User: What surface does this antibody Fv cover on its target, the addiction module antidote protein from Cysteiniphilum?

Target: MNKNIEQNTTDYHAHLIQSLHDKEEAVAYLEVALEEYENDGDSQAFMLALKNIVEAQGGVGSLSKKTGLDRAHLYRVLSSKGNPRFITLGNILKALGFKLSVNSV

Starting design: VH: EVQLVQSGAEVKKPGESLRISCKGSGYSYTFGPVSWVRQMPGKGLEWMGRIYLLAGLANYSPSFQGHVTLSADKSISTAYLQWSSLKASDTAIYYCARSKFGYRNTFDSWGQGTLVTVSS VL: DIQMTQSPSSLSASVGDRVTITCRASQSIDDELNWYQQKPGKAPKLLIYAASNLGSGVPSRFSGRLSGTDFTLTISSLQPEDFATYYCQQSESPPLTFGQGTKVEIK

A model of the two together, with the target as the first chain:
Amino acid sequence: MNKNIEQNTTDYHAHLIQSLHDKEEAVAYLEVALEEYENDGDSQAFMLALKNIVEAQGGVGSLSKKTGLDRAHLYRVLSSKGNPRFITLGNILKALGFKLSVNSV
Amino acid sequence: EVQLVQSGAEVKKPGESLRISCKGSGYSYTFGPVSWVRQMPGKGLEWMGRIYLLAGLANYSPSFQGHVTLSADKSISTAYLQWSSLKASDTAIYYCARSKFGYRNTFDSWGQGTLVTVSS
Amino acid sequence: DIQMTQSPSSLSASVGDRVTITCRASQSIDDELNWYQQKPGKAPKLLIYAASNLGSGVPSRFSGRLSGTDFTLTISSLQPEDFATYYCQQSESPPLTFGQGTKVEIK
């Protein structure tokens, strides 16, 4: 098995997280995730995107402090099978420095 | 909607070099890999490799390692497939495909294909 | 490498028929299996991802199921626009591999 192939896949995740340190990039990434969710209803892909932003923006530890939610709760919420209540999602987005807005279609 | 537009058909001789392109639109094009898929005349689909535009990192199928080069220019949202020395067996249709957002290995958008004909 | 064995290689059917195509993985791939439709002269189109999720804009007559390493694509009532070649593709690990294809022809 070629180690370089496996490392290249891992290296992409690291580059993604690095790019998401920039808040403008993180907003663009989250907007893409929401648009894709609106098109196909794929909540797993959306929750993955949110997890990646949290990882880039200080991690679950920082988020736990900002939201007052414990780490175990946040890990469950941010999993691919997570289904946070709307209030919880709102608190996470606020802690990340994001604001929800609505546009008519 | 994201659309992938590939460069036009090519007629080449063995030994010549070639680079074909795949240009995408929309924000999602840069956040995931773009794959290249070969379809030889009358045959099925073969994954050649992928490139992550964000990082410029490429993965190759062992069958194509060393024969082709994948590259990208993120600033113009374009991926490239290149041969330094074409063979007659490279005659095929080549598709680029974008991975579905949040997925690495699921191709939800495809270019129209580029026919490459290599003959003496 | 993960091999995908697709069957049948071709079939003939009439409009309205129920059509089932199968694909077997050479090893466990969980639900990491996609289905594509390709019409002559056209690029493939994603139908099903993660074994059972419909792609965007895909009609509900298409469905996917898995049992172990066996995967099925079902078209519940074949329409004239469904005559095409269908490919499965494992999405578990590189090198990504496709089944050899199933051509669905009008009877």

Expert: It covers a mostly helical patch, with aromatic and nonpolar target residues such as Y12, L16, Y29, V32 and A49 alongside acidic E25, E36, D40 and D42. The heavy-chain loops make most of the contacts. Numbering runs sequentially along each chain. All structures and outcomes here are computed predictions, not measurements.

User: Heavy-chain S28 grazes target V32 and E36; heavy-chain F31 lies against E25, A28, Y29 and V32, with a backbone hydrogen bond to Y12; heavy-chain L54 meets Y12, L16 and S19. With S28->K, F31->I and L54->Y, does binding drop?

Expert: Yes, predicted binding drops, so the starting design remains the current lead. No reliable pose emerges to show which edit is responsible.

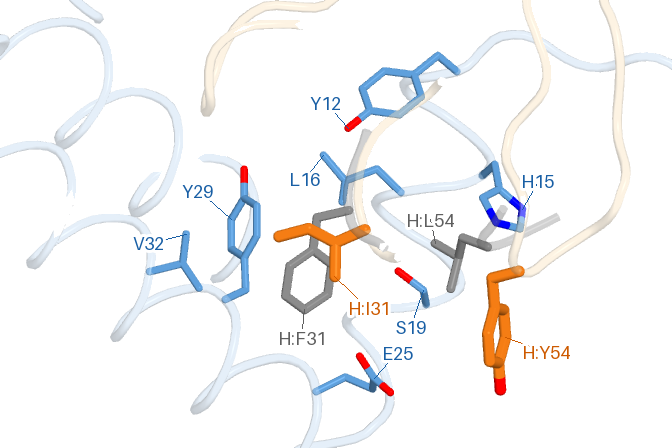
Heavy-chain F31->I and L54->Y near target Y12, L16 and Y29, with old side chains gray, new ones orange and target residues blue. Throughout, dashed lines are the polar contacts of just the one model drawn; some don't hold up in repeat predictions, and the text doesn't count them.

User: Heavy-chain Y52 rests on target Y12 and heavy-chain A55 on H15, while heavy-chain R104 skims H13. Do Y52->H, A55->T and R104->Q weaken or strengthen the grip?

Expert: They weaken the predicted grip. The variant cannot be placed confidently, so contacts offer no explanation.

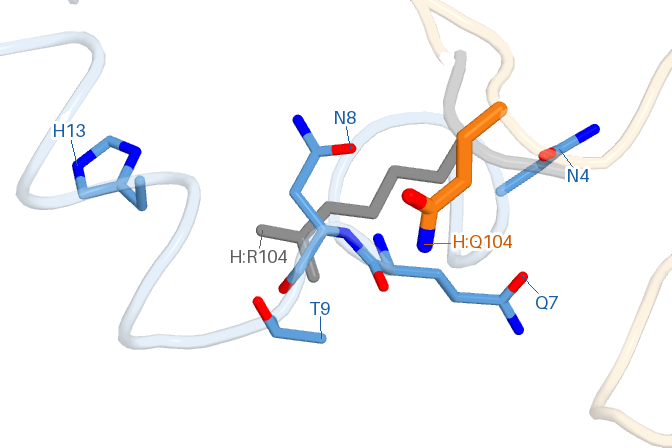
Heavy-chain R104->Q near target N8, T9 and H13.

User: Is complex formation favoured or disfavoured by heavy-chain S28->Y, F31->Y and R104->S, at those positions beside target V32, Y29 and H13, respectively?

Expert: Neither; predicted formation is about the same, and the current lead stays. In a shifted pose, heavy-chain Y28 leans on target V32, heavy-chain Y31 hydrogen-bonds to target E25, and heavy-chain S104 has no steady partner. Keeping a ring at position 31 may help preserve the fit.

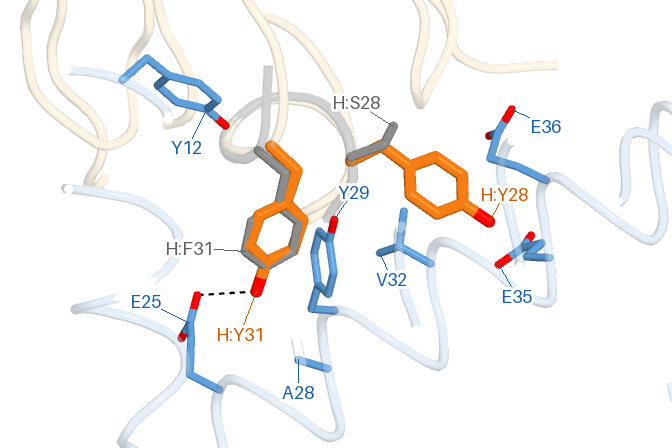
Heavy-chain F31->Y and S28->Y near target E25, Y29 and V32.

User: Heavy-chain G32 brushes target Y12, heavy-chain L54 covers Y12, L16 and S19, and heavy-chain G102 just reaches A45 and L48. Judge G32->A, L54->F and G102->D: does binding drop?

Expert: Yes, it is predicted to drop. Aspartate may be costly beside those nonpolar target residues, but with no dependable pose and several edits, that is conjecture.

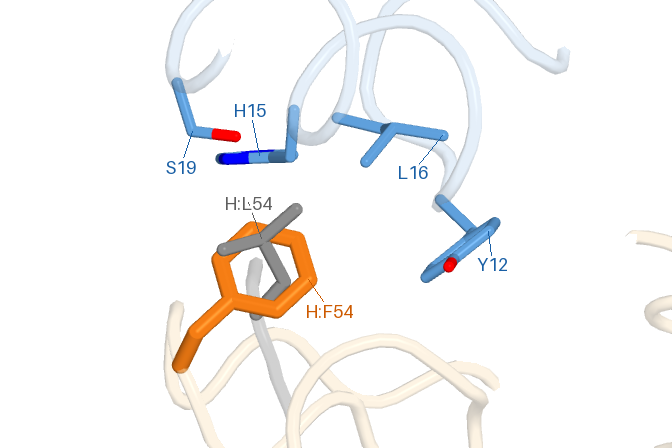
Heavy-chain L54->F near target Y12, H15, L16 and S19.

User: Do heavy-chain G102->L and R104->P, with light-chain P94->D, weaken or strengthen the grip? The glycine grazes target A45 and L48, the arginine grazes H13, and the light-chain proline has no steady contact.

Expert: They strengthen the predicted grip, and this variant becomes the current lead. Heavy-chain L102 nestles against target A45, L48 and A49, and heavy-chain P104 meets target I5. Light-chain D94 finds no partner, and light-chain Y49 loses its hydrogen bond to target D42. Leucine plausibly buries nonpolar surface that glycine leaves open, though its contribution is not isolated.

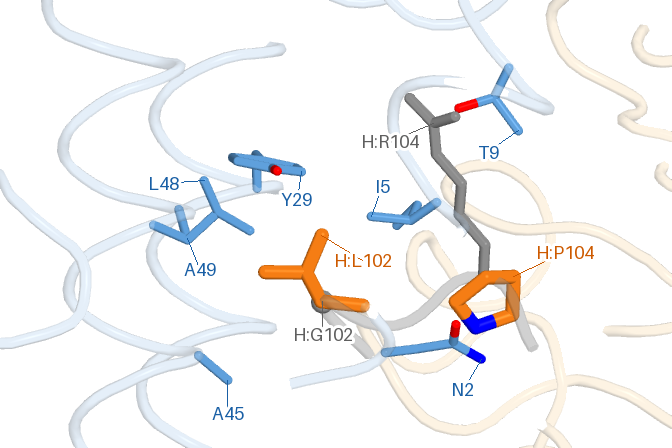
Heavy-chain G102->L and R104->P near target I5, A45, L48 and A49.

User: Heavy-chain F101 sits among target Y29, V32, A33, E36 and A49. Is complex formation favoured or disfavoured by F101->Y alone?

Expert: Strongly disfavoured in the prediction, with no trustworthy pose. Tyrosine adds only a hydroxyl, suggesting that this largely nonpolar pocket lacks the room or the hydrogen-bond partner for it.

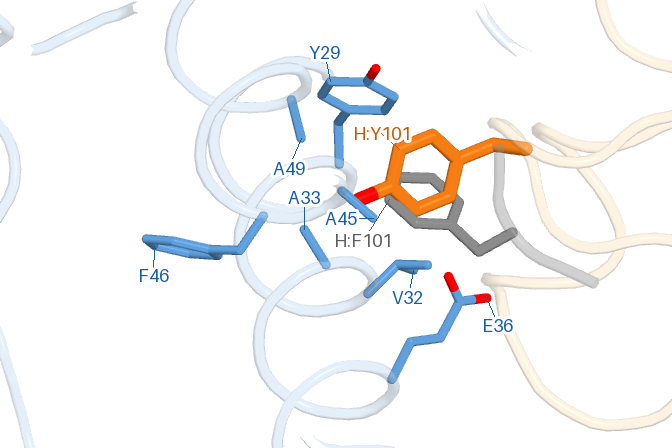
Heavy-chain F101->Y near target Y29, A33, F46 and A49.

User: Light-chain S93 hardly reaches target N4. Judge the S93->T variant: does binding drop?

Expert: No, predicted binding holds steady, and the edit is not kept. The threonine makes no lasting contact. Heavy-chain Y103 gains contact with target I5, and light-chain E32 hydrogen-bonds to the target N4 backbone, without evident benefit.

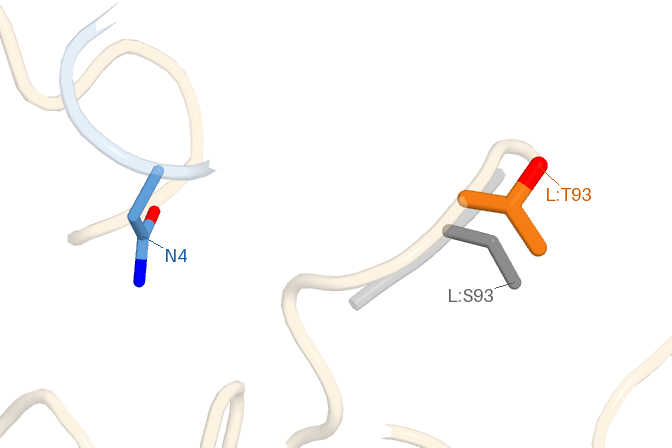
Light-chain S93->T near target N4.

User: Light-chain E92 has a backbone hydrogen bond to target N4. Does E92->D weaken or strengthen the grip?

Expert: Neither, the modelled grip is essentially unchanged, so the current lead stands. The shorter acid forms a salt bridge with target K3 instead, perhaps an even trade.

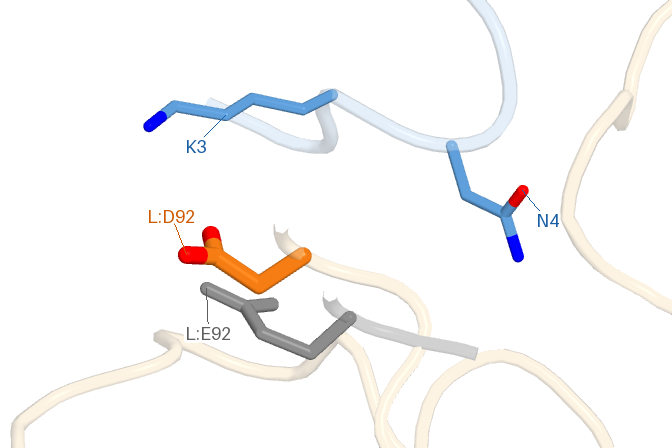
Light-chain E92->D near target K3 and N4.

User: Light-chain S56 and S93 lightly touch target N39 and N4, respectively. Is complex formation favoured or disfavoured by S56->E and S93->Q together with heavy-chain F101->Y in the pocket?

Expert: Heavily disfavoured, according to the prediction, and the pose is uncertain. The tyrosine does comparable harm alone, so it probably suffices to explain this.

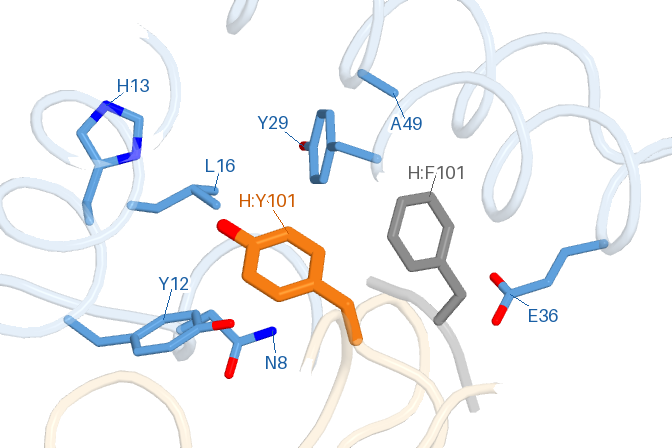
Heavy-chain F101->Y with target Y12, Y29, E36 and A49.

User: Heavy-chain F101 fills that pocket, heavy-chain N105 has no steady contact, and light-chain D30 forms a salt bridge with target K3. With F101->E, N105->F and D30->F, does binding drop?

Expert: Yes, computed binding drops sharply. No convincing pose results, but putting a charge in a nonpolar pocket is likely expensive, and removing the salt bridge may add to the cost.

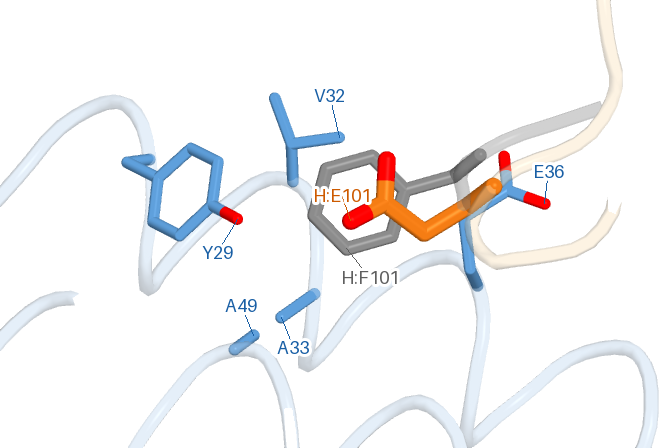
Heavy-chain F101->E, laid onto the earlier design's pose, near target Y29, V32 and E36.

User: Do heavy-chain F101->G and Y103->W, with light-chain E92->D, weaken or strengthen the grip? They replace the pocket ring, a tyrosine that rests on and hydrogen-bonds to target D42, and the glutamate at target N4.

Expert: They greatly weaken the predicted grip, leaving no reliable pose. Glycine would empty the pocket, the likeliest cause, although the bulky tryptophan may contribute. The light-chain edit is neutral alone.

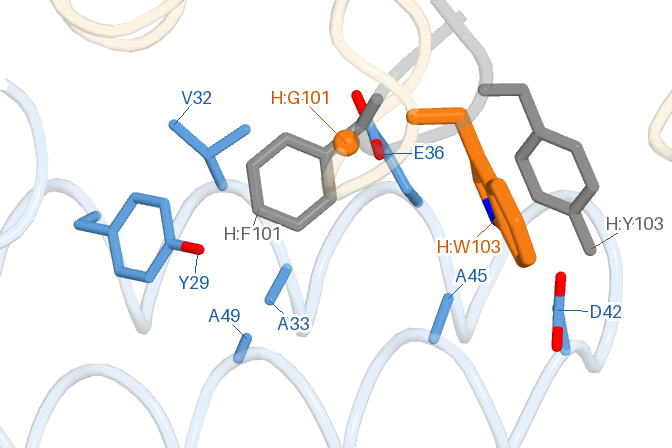
Heavy-chain F101->G and Y103->W near target Y29, V32 and D42.

User: Heavy-chain G32 only brushes target Y12. Is complex formation favoured or disfavoured by G32->T?

Expert: Neither; modelled formation is essentially unaffected, and glycine stays. Threonine makes no stable contact, so it seems tolerated without contributing.

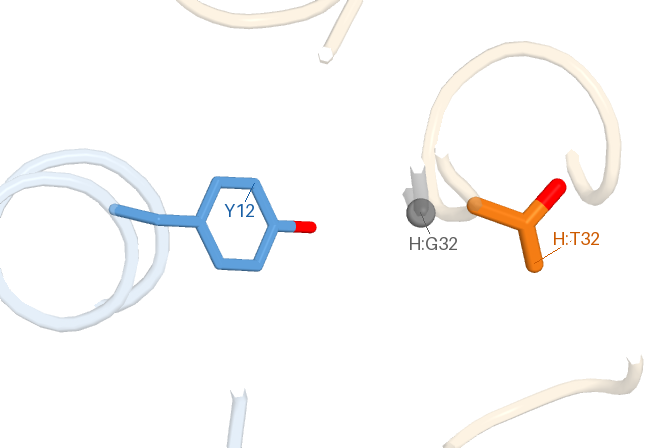
Heavy-chain G32->T near target Y12.

User: Heavy-chain S28 now rests on target V32, heavy-chain G32 skims Y12, and heavy-chain L102 covers A45, L48 and A49. Judge S28->P, G32->S and L102->F: does binding drop?

Expert: Yes, expected binding drops. Proline still meets target V32, serine has no steady partner, and phenylalanine adds target Y29 to leucine's contacts. These contacts do not explain the loss; proline might strain its loop, or the ring might fit less well.

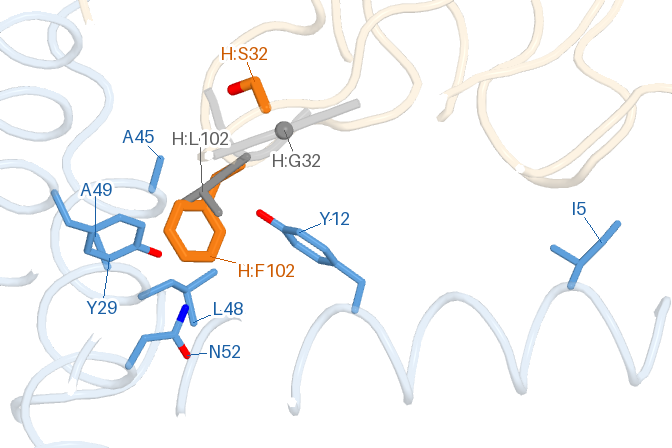
Heavy-chain L102->F and G32->S near target Y12, Y29 and L48.

User: Heavy-chain F101 occupies the pocket, heavy-chain P104 touches target I5, and light-chain D94 lacks a partner. Do F101->V, P104->R and D94->T weaken or strengthen the grip?

Expert: They weaken the computed grip severely. Valine retains target Y29, V32 and E36 but misses A33 and A49; arginine meets target Y12, and threonine stays unengaged. Heavy-chain F31 and L54 also lose packing, while light-chain Y49 gains hydrogen bonds to target D40 and D42. Valine is probably too short to fill the pocket.

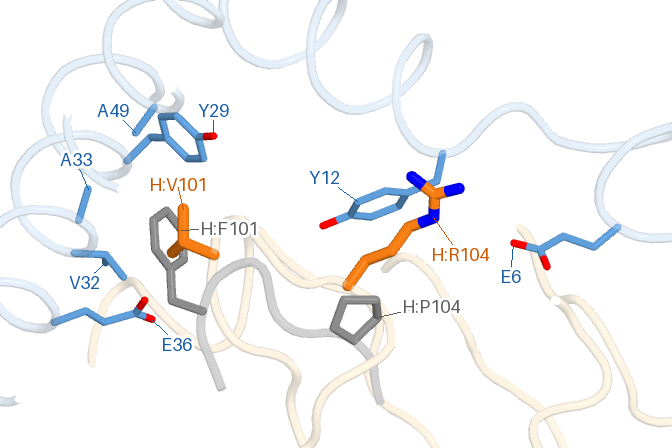
Heavy-chain F101->V and P104->R near target Y12, Y29, A33 and A49.

User: Heavy-chain Y103 hydrogen-bonds to target D42, while heavy-chain G56 and light-chain D31 have no steady contacts. Is complex formation favoured or disfavoured by G56->S, Y103->R and D31->N?

Expert: Disfavoured, as modelled. Arginine forms a salt bridge with target D42, serine stays unengaged, and asparagine grazes target M1. However, heavy-chain F101 loses contact with target V32, A33 and E36, which may outweigh the new charge pairing. Which edit disturbs it is unclear.

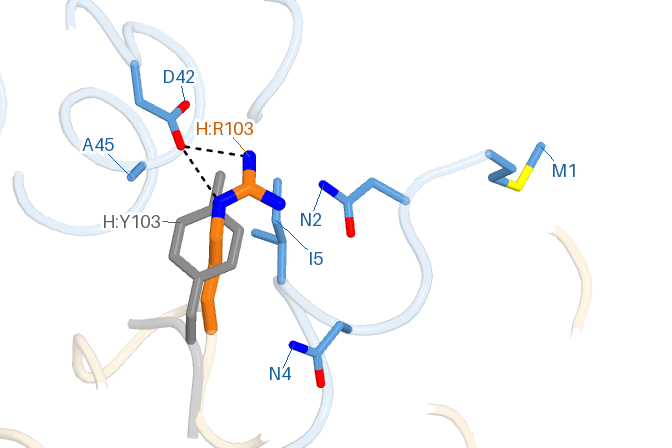
Heavy-chain Y103->R near target I5, D42 and A45.

User: Heavy-chain A55 lies on target H15, heavy-chain L57 now only grazes D11 and Y12, and heavy-chain Y103 contacts D42. With A55->N, L57->E and Y103->R, does binding drop?

Expert: No, predicted binding climbs, making this the current lead. Asparagine touches target Y12 and H15, glutamate hydrogen-bonds to the target Y12 backbone, and arginine forms a salt bridge with target D42, as heavy-chain K100 now does too. Positive charge plausibly suits this acidic edge, but the same arginine appears in the preceding, poorer variant, so the accompanying edits seem to matter.

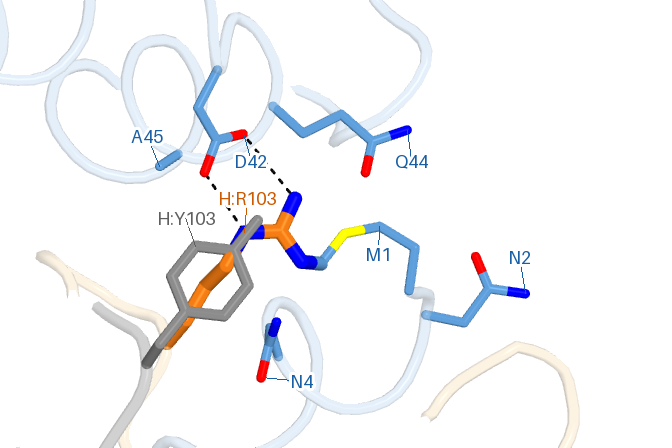
Heavy-chain Y103->R near target D42, Q44 and A45.

User: Heavy-chain S28 sits against target V32. Does S28->R alone weaken or strengthen the grip?

Expert: It strengthens the predicted grip and joins the current lead. Arginine forms a salt bridge with target E25, and heavy-chain F31 gains contact with target A28. Its reach and charge probably help. Lysine here belongs to a poorer variant, but the other edits there could mask any benefit.

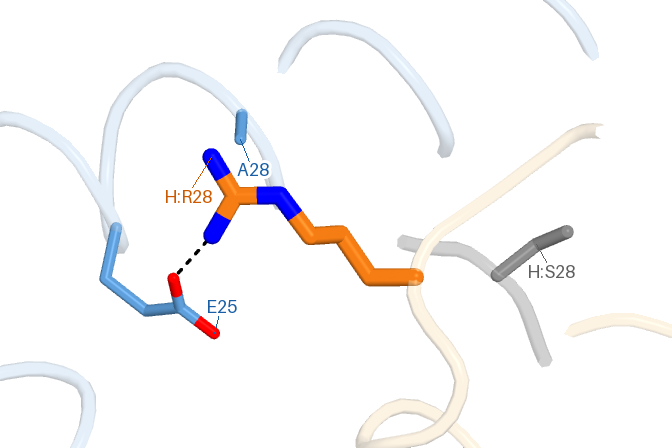
Heavy-chain S28->R near target E25 and A28, with the old binder laid onto the new pose.

User: Which design comes out best overall?

Expert: The current lead: VH: EVQLVQSGAEVKKPGESLRISCKGSGYRYTFGPVSWVRQMPGKGLEWMGRIYLLNGEANYSPSFQGHVTLSADKSISTAYLQWSSLKASDTAIYYCARSKFLRPNTFDSWGQGTLVTVSS VL: DIQMTQSPSSLSASVGDRVTITCRASQSIDDELNWYQQKPGKAPKLLIYAASNLGSGVPSRFSGRLSGTDFTLTISSLQPEDFATYYCQQSESDPLTFGQGTKVEIK

It carries heavy-chain S28->R, A55->N, L57->E, G102->L, Y103->R and R104->P, plus light-chain P94->D. Its predicted binding is far better than the starting design's, with moderate confidence in the modelled interface.

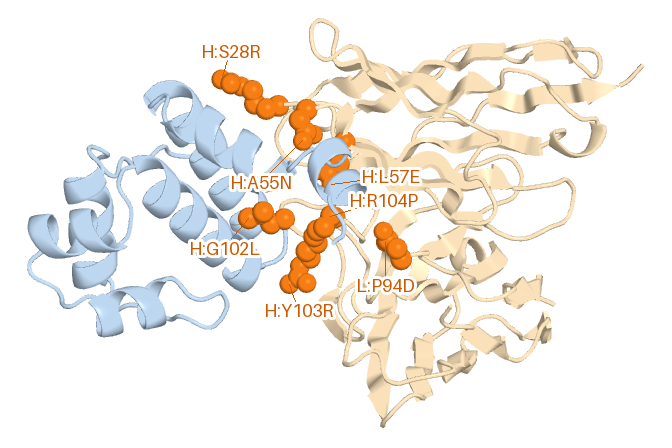
The whole final complex, with the target pale blue, the binder pale orange and side chains that differ from the start as orange spheres.

User: What does this target want from a binder?

Expert: The predictions favour a closely fitted nonpolar centre. The clearest preference is phenylalanine at heavy-chain 101, among target Y29, V32, A33 and A49. Beside it, heavy-chain L102 covers target A45, L48 and A49. Heavy-chain F31 lies along target Y29 and V32, and heavy-chain Y52 and L54 cover target Y12, though none of these supporting residues is tested alone.

Around that centre, they favour long, positive side chains facing the target's acids: heavy-chain R28 at target E25, heavy-chain K100 at target E36, D40 and D42, and, with suitable accompanying edits, heavy-chain R103 at target D42. Conservative edits at light-chain 92 and 93 make little difference.

They argue against replacing heavy-chain F101, since every variant with tyrosine, glutamate, glycine or valine there fares far worse, and against accepting new polar contacts at the edge when the central packing is lost.